Mutations in a nanobody modelled against a DUF721 domain-containing protein

The target was a DUF721 domain-containing protein from Candidatus Kryptonia.

Target sequence: MRKKGPTLLGEVLIELLKELGIEHKVKEEMALSCWGEVVGPYIARVSFAERVENGVLYVKVENPSWKHHLFMLRREIIKKINDHLKSNAIKEIVFIDVGQNFKNKV

Starting nanobody, numbered sequentially along the chain: QVQLVESGGGLVQPGRSLRLSCAASGYDESIDPTAWYRQAPGKQRELVASILSSGIKDYADSVKGRFTISRDNGKNTVYLQMNSLKPEDTAVYYCNVNLDIYWGQGTQVTVSS

Here is the predicted structure of the unmutated complex.
């Protein structure tokens, strides 16, 4: 819903920044939610897409072996995420080994 | 338990091709990742190619453009098509599933004139 209001340059700029910020945040949340679809159900059980900051997706993994292996596939993962989003919102992935078994949550 | 059976190795001349197969049994889901490793005499085992059930795949730089990994989930089989083979590709090739957990016995590939 677009609404008419006073056309001050400052107000137009504020609305654009809010819309860009909201839209950017939505794309970042979509990147988190599509992790399982992109990597498949097995990988989704041993990893967790935690957050996105400035185009960097932070993914927690159970152990160093998963960190190493997923890092080697990261370019193709980024490509698939961005294809899913129809954007280039994700530029890099950082894998963090947290040393815990995610399957215990189920 | 998961069982992996490799096949397709052999002795070939440089520039020729081989296709390795890894048939998996003993599980009822797509366990990831599936990969081919190789180990030449006196060297550490190295990753050659990896593929996820989602279709994501990548290769070691030394084989990129020459080797192709593919997966037939309907047969629980993963393939490694090896083209333009070089003597430095000589190694025992291992199928691996779920990182360090499931390994095949290995199949010897020897590239020699």

All structures and effects on binding were predicted by computer, not measured.

The first variant had asparagine in place of Asp32, a residue in the binder's CDR1 loop that packed against the target's Tyr42 and Ile43. With this mutation, the binder was predicted to rank far below the starting design, which served as the baseline. The variant could not be placed reliably on the target. Asparagine is nearly the same shape as aspartate, so the loss of the negative charge, or of an oxygen able to accept hydrogen bonds, may have been responsible.

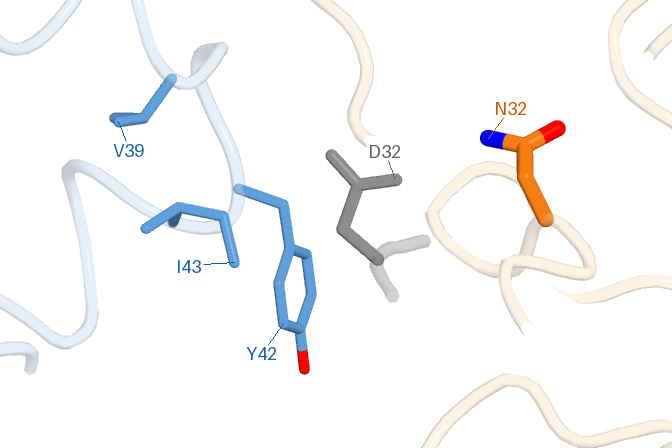
Asparagine (orange) in place of the binder's Asp32 (gray), overlaid on the earlier design's pose, with the target's Val39, Tyr42 and Ile43 in blue. Only one of the repeated predictions is pictured each time, with dashes for its possible hydrogen bonds; the text goes by what most predictions agree on, which may be fewer bonds.

The next variant put serine in place of the same Asp32, beside the target's Tyr42 and Ile43. It was a much weaker predicted hit than the baseline, and again no dependable binding position emerged. Neither neutral polar side chain could stand in for aspartate, which suggested a need for the carboxylate itself.

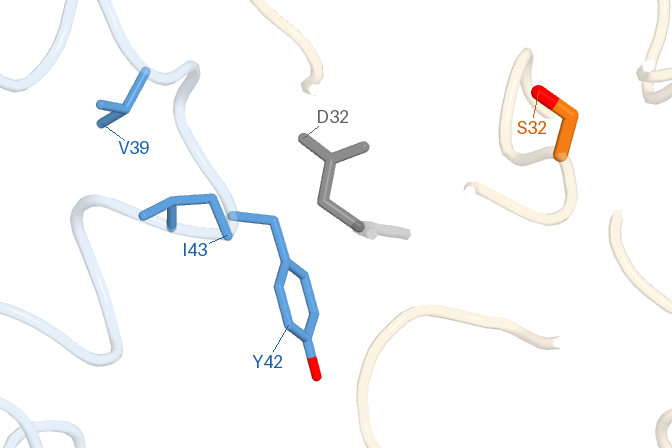
Serine in place of Asp32, overlaid on the earlier pose, with the target's Val39, Tyr42 and Ile43.

In CDR2, valine was tried in place of Ile56, which lay against Val38, Leu73, Ile77 and Lys80 in the target's helices. This mutation strengthened predicted binding, and the variant became the baseline. Valine touched Leu73, Glu76 and Lys80. Elsewhere, the binder's Pro33 reached Ile43, Ser50 reached Leu73 and Leu52 reached Val39, while Ile31 lost Tyr42 and Asp32 lost Tyr42 and Ile43. Valine keeps isoleucine's branched, nonpolar character with one carbon fewer, and may have let CDR2 settle more comfortably against the helices.

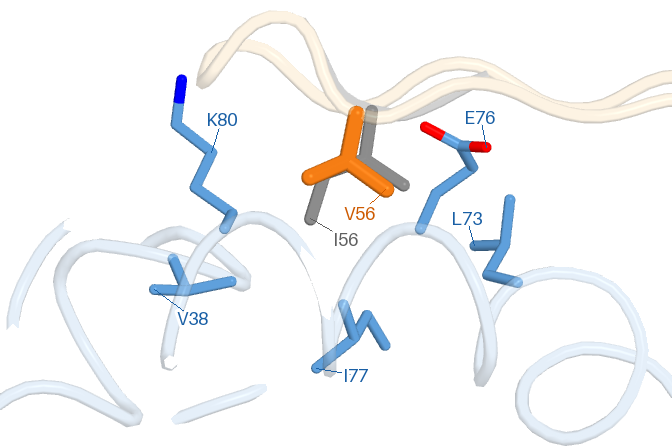
Valine in place of Ile56, with the target's Val38, Leu73, Glu76, Ile77 and Lys80.

Another CDR2 variant carried tyrosine in place of Ser54. The serine rested on the target's Val38 and hydrogen-bonded to that residue's backbone, while its own backbone bonded to Lys80. In the prediction, the variant seemed to bind far less strongly than the baseline, and its position on the target was uncertain. A large aromatic ring probably could not fit where a short side chain had approached the target's main chain so closely.

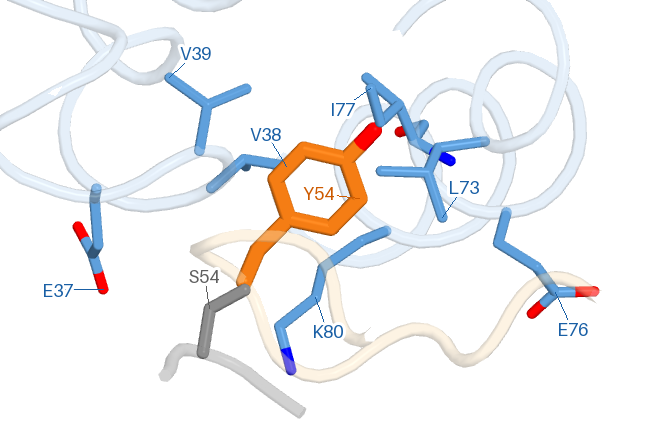
Tyrosine in place of Ser54, overlaid on the earlier pose, with target residues including Val38, Val39, Ile77 and Lys80.

Alanine was then tried in place of Lys57, a CDR2 residue that only grazed the target's Leu73 and Glu76. With alanine there, the binder's predicted rank fell far below the baseline's, and no trustworthy complex was obtained. Such faint contacts did not explain so large an effect. The side chain may have helped support the nanobody's own structure.

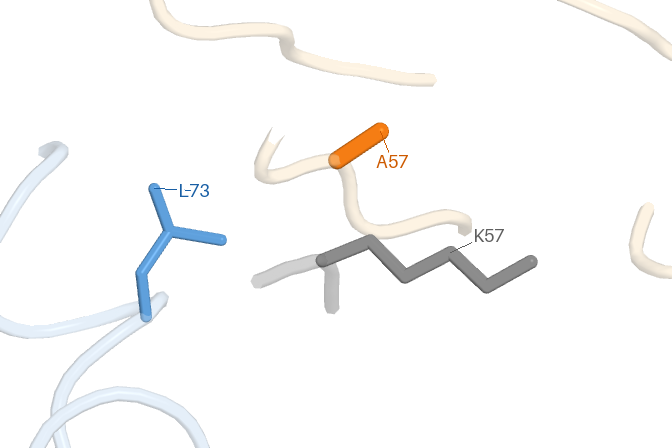
Alanine in place of Lys57, with the target's Leu73.

In CDR3, one variant had threonine in place of Asn96, which brushed the target's His69. It was a weaker predicted hit than the baseline. Threonine made no consistent contact with the target, and the binder's Asp100 traded its hydrogen bonds to Ser65 and Trp66 for one to His69. The branched side chain may have nudged the loop, showing how a mutation can act through its neighbours.

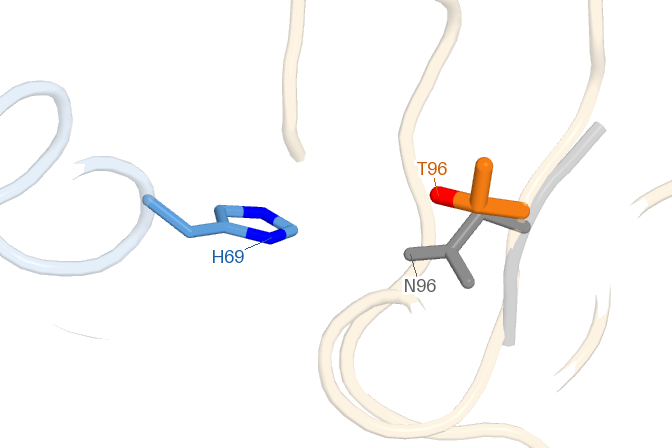
Threonine in place of Asn96, with the target's His69.

The following variant put phenylalanine in place of Asp100, the CDR3 residue that hydrogen-bonded to the target's Ser65 and Trp66. This mutation greatly weakened predicted binding and left the nanobody without a clear position on the target. Although an aromatic ring can pack well against tryptophan, phenylalanine could not reproduce aspartate's hydrogen bonds, and its bulk may have added to the cost.

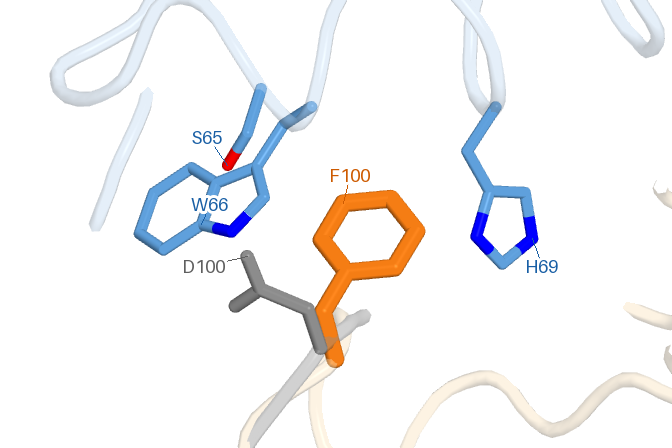
Phenylalanine in place of Asp100, overlaid on the earlier pose, with the target's Ser65, Trp66 and His69.

Back in CDR2, alanine went in place of Asp58, which touched the target's Met72 and Glu76, bringing like negative charges together. The modelled variant seemed to bind about as strongly as the baseline and was not carried forward. Alanine packed against Met72 and Leu73, and the binder's Asp100 gained packing with Trp66. Removing the apparent repulsion brought no clear benefit, perhaps because water already screened the charges.

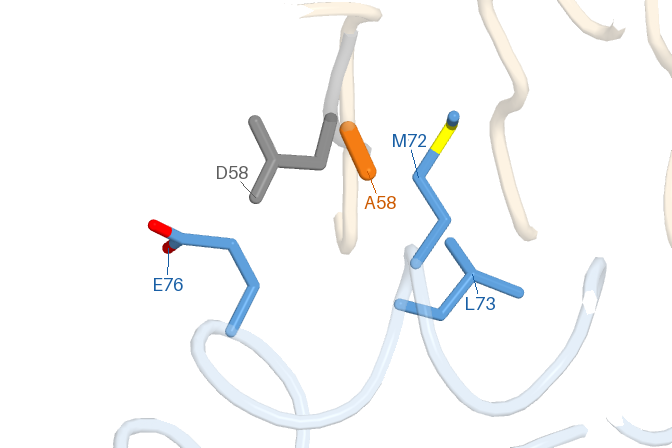
Alanine in place of Asp58, with the target's Met72, Leu73 and Glu76.

Leucine was next tried in place of Asn98, a CDR3 residue resting against the target's Tyr42. With this mutation, the binder was expected to rank far below the baseline, and the prediction did not settle on a convincing complex. Leucine is similar in size to asparagine but wholly nonpolar. The amide may therefore have mattered, and it had indeed hydrogen-bonded to Tyr42 in the starting design.

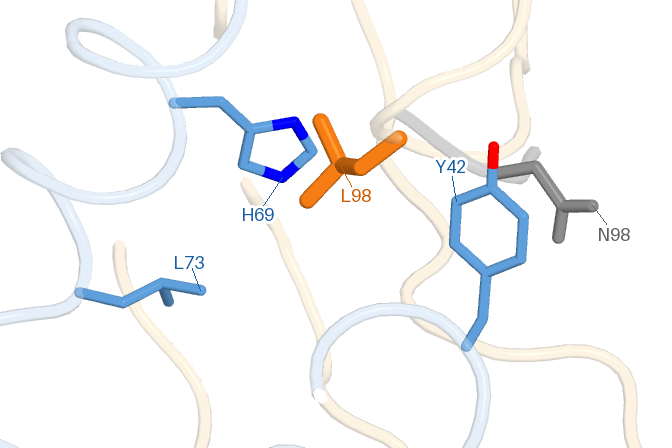
Leucine in place of Asn98, overlaid on the earlier pose, with the target's Tyr42, His69 and Leu73.

In CDR1, a variant carried leucine in place of Pro33, which in the baseline lay against the target's Tyr42 and Ile43. It was a much stronger predicted hit and became the baseline, retaining Val56. Leucine packed against the target's Trp66 and His69, and more of CDR1 engaged: Glu29 met Tyr42, Ser30 met Pro41 and Asp32 met Val39. The binder's Asp58 no longer sat close to Glu76, while Ser50 lost Leu73 and Leu99 lost Tyr42. Leucine's longer nonpolar side chain probably suited the aromatic rings, and removing proline's backbone constraint may have let the loop follow the target's surface. This single mutation could not separate those explanations.

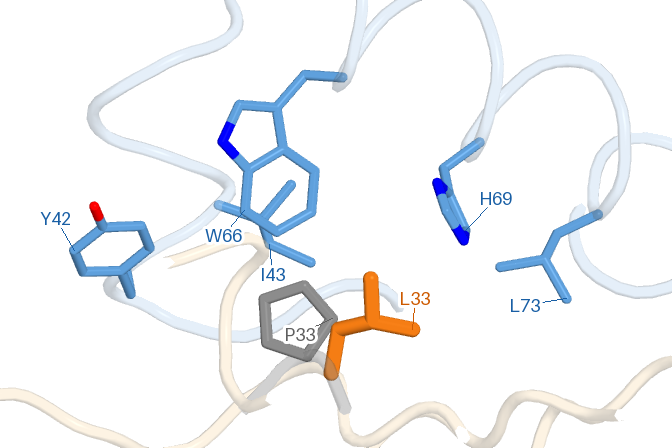
Leucine in place of Pro33, with the target's Tyr42, Ile43, Trp66, His69 and Leu73.

Glutamate was then placed in CDR2 in place of Ser54, which still touched the target's Val38 and hydrogen-bonded to its backbone and to Lys80. The mutation sharply weakened binding in the prediction. Glutamate kept the packing against Val38 and the backbone bond to Lys80, but the hydrogen bond to Val38 vanished, and the binder's Val56 lost Ile77. No salt bridge to the nearby lysine appeared. Together with the tyrosine variant, this pointed to a need for a short hydrogen-bond donor.

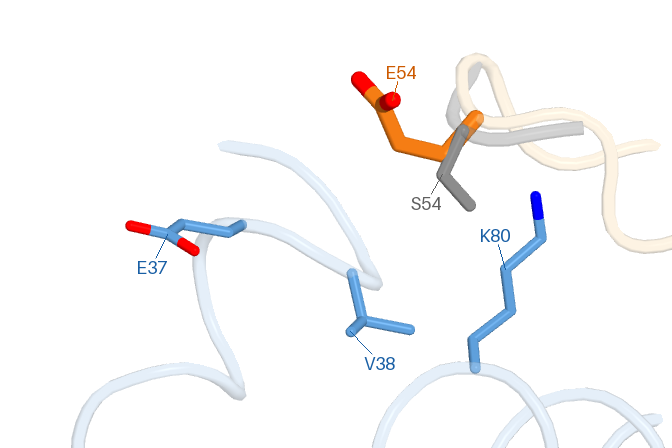
Glutamate in place of Ser54, with the target's Glu37, Val38 and Lys80.

The next variant had isoleucine in place of Lys57, still in only light contact with the target's Leu73 and Glu76. It appeared to bind about as strongly as the baseline in the model and was not kept. Isoleucine skimmed the same residues, and the binder's Val56 lost Leu73. The positive charge thus seemed dispensable. Side-chain bulk might explain why isoleucine was tolerated and alanine was not, although the two were tested on different baselines.

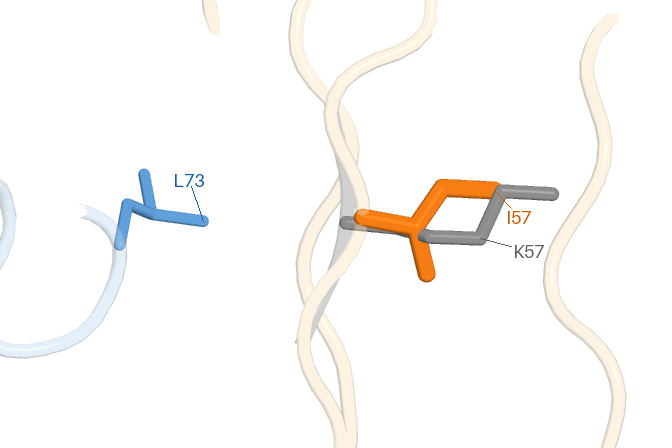
Isoleucine in place of Lys57, with the target's Leu73.

Threonine was tried in place of Ser50, a CDR2 residue packed against the target's His69. With threonine, the binder's predicted rank was below the baseline's. The new side chain touched Leu73 instead, while the binder's Leu33 lost His69 and both Leu52 and Val56 lost Ile77. The added methyl group probably crowded a closely fitted spot and eased its neighbours away from the target.

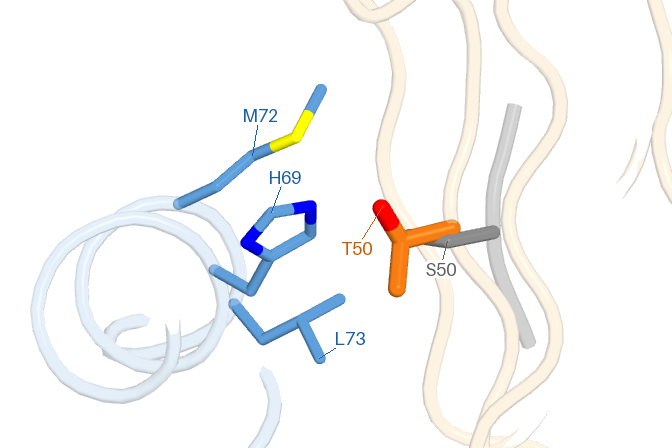
Threonine in place of Ser50, with the target's His69, Met72 and Leu73.

In CDR3, methionine went in place of Asn98, which remained against the target's Tyr42. This binder was a far weaker computed hit than the baseline. Methionine still packed on Tyr42, but the binder's Asp32 lost Val39 and Val56 lost Leu73. Since both leucine and this more flexible nonpolar residue fared poorly, touching the tyrosine seemed insufficient, and the position probably needed a compact polar group.

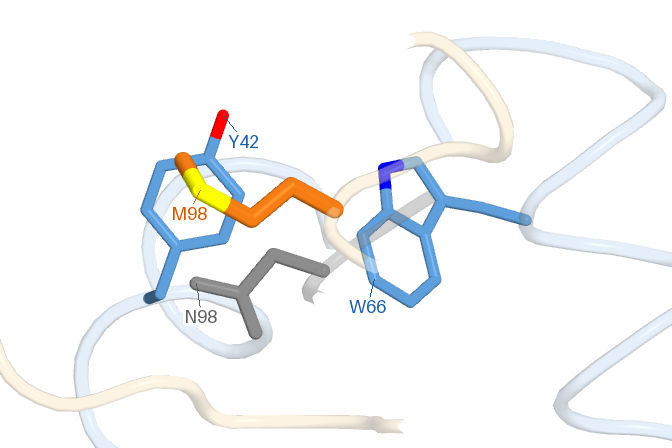
Methionine in place of Asn98, with the target's Tyr42 and Trp66.

Another variant carried leucine in place of Val56, which now nestled among the target's Leu73, Glu76, Ile77 and Lys80. Predicted binding was greatly weakened relative to the baseline. Leucine touched only Glu76 and Ile77. The binder's Asp58 gained packing with Met72 and Leu73, but Leu52 lost Val39 and Ile77, and the framework residue Leu47 lost Met72. Valine had now outranked both isoleucine and leucine, suggesting that limited space favored the smallest of these nonpolar side chains.

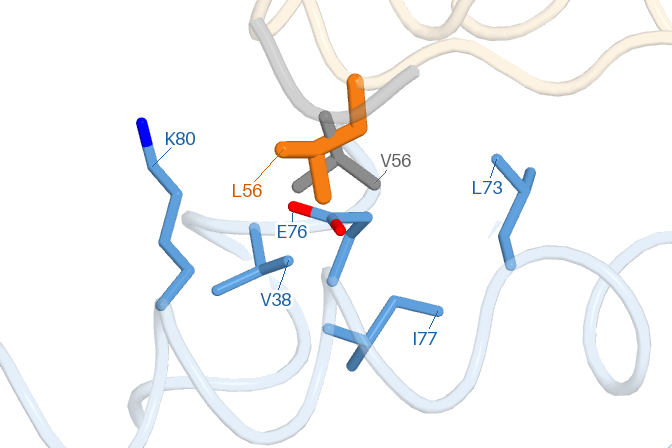
Leucine in place of Val56, with the target's Val38, Leu73, Glu76, Ile77 and Lys80.

Serine was then tried in place of Asp58, which in this baseline made only glancing contact with the target's Met72 and Leu73. The variant seemed, by prediction, to bind less strongly than the baseline. Serine hydrogen-bonded to the backbone of Met72 and packed against Leu73, so the contacts did not account for the decline. As with alanine earlier, removing this negative charge brought no advantage.

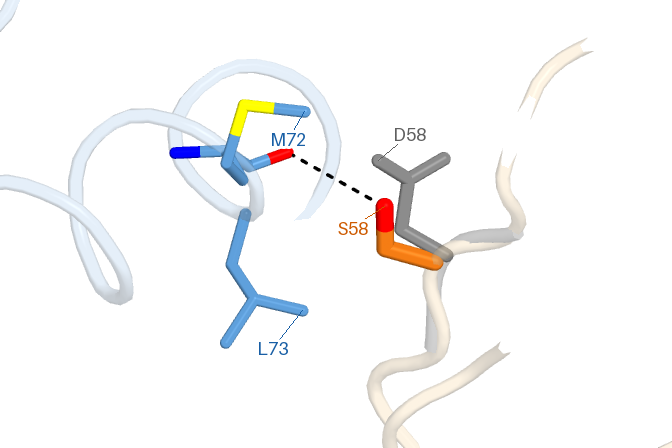
Serine in place of Asp58, with the target's Met72 and Leu73.

In CDR1, a variant had aspartate in place of Ser30, which lay against the target's Pro41. With this mutation, the binder was predicted to rank alongside the baseline, which stayed unchanged. Aspartate kept the Pro41 contact, while the binder's Val56 lost Leu73. The position was probably exposed enough to accommodate a charge without gaining anything from it.

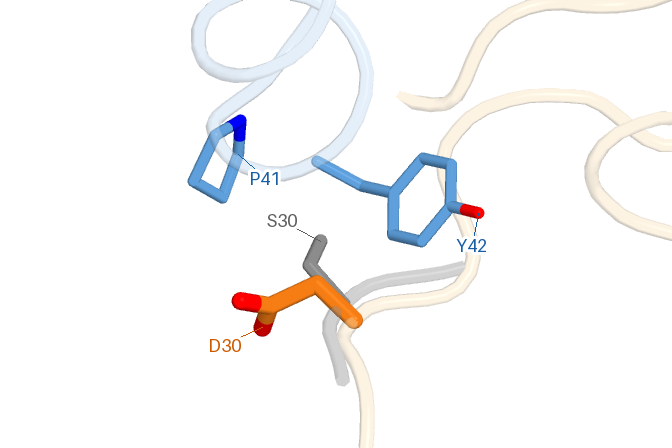
Aspartate in place of Ser30, with the target's Pro41 and Tyr42.

Next door, serine went in place of Glu29, which packed against the target's Tyr42 and formed a salt bridge with Arg45. The variant was a predicted hit comparable to the baseline and was not adopted. Serine kept the Tyr42 contact but lost the salt bridge, and the binder's Ser30 gained a hydrogen bond to the backbone of Tyr42. Either that bond compensated, or the salt bridge had contributed little, as is common for charge pairs exposed to water.

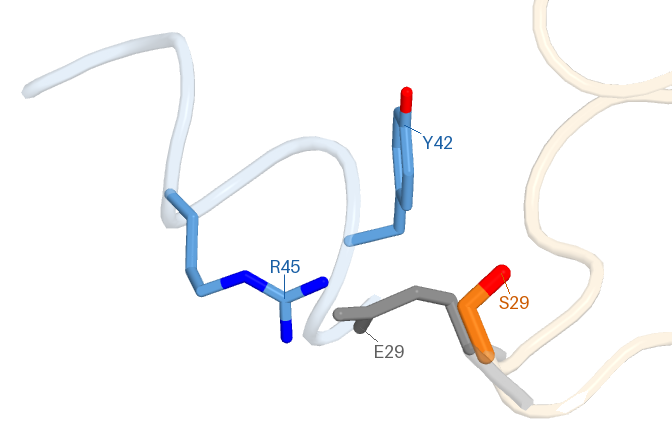
Serine in place of Glu29, with the target's Tyr42 and Arg45.

The best design overall carried valine in place of Ile56 and leucine in place of Pro33. It was predicted to rank far above the starting nanobody, with a confidently modelled interface.

Final sequence: QVQLVESGGGLVQPGRSLRLSCAASGYDESIDLTAWYRQAPGKQRELVASILSSGVKDYADSVKGRFTISRDNGKNTVYLQMNSLKPEDTAVYYCNVNLDIYWGQGTQVTVSS

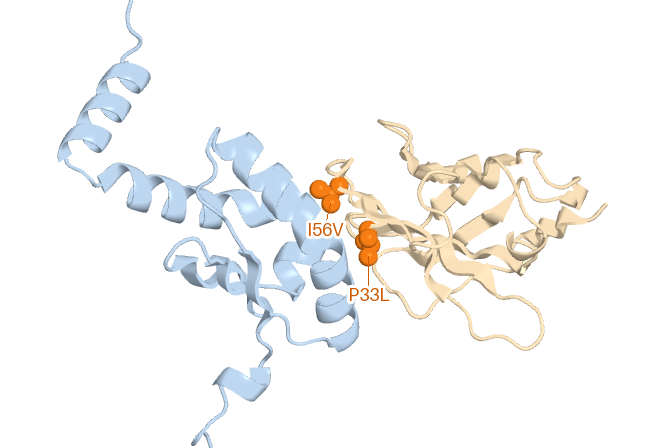
The final complex, with the target in pale blue, the binder in pale orange and the mutated side chains, Leu33 and Val56, as orange spheres.

The predictions favored a binder that covered this largely helical surface with closely sized nonpolar side chains. The binder's Leu33 and Leu99 lay against the target's Trp66 and His69, with Leu47 on His69 and Met72. Its Leu52 covered Val39, Leu73 and Ile77, and Val56 fitted among Leu73, Glu76, Ile77 and Lys80. Leucine was preferred to proline at position 33, and valine to larger residues at 56, while Leu47, Leu52 and Leu99 went untested.

Around this packing, the predictions favored keeping the binder's compact polar residues: Asp32, which in the final design hydrogen-bonded to the backbone of the target's Tyr42 and Ile43, Ser54 at the backbone of Val38, Ser50 against His69, and Asn98 against Tyr42. Asn96 and Asp100 were also better left alone. Binder positions 29 and 30 tolerated the polar alternatives tried, 57 accepted isoleucine, and 58 accepted alanine. The changes to avoid, as modelled, were extra bulk at binder positions 50, 54 and 56, neutral replacements for Asp32, nonpolar residues at 98 or 100, alanine at 57 and serine at 58.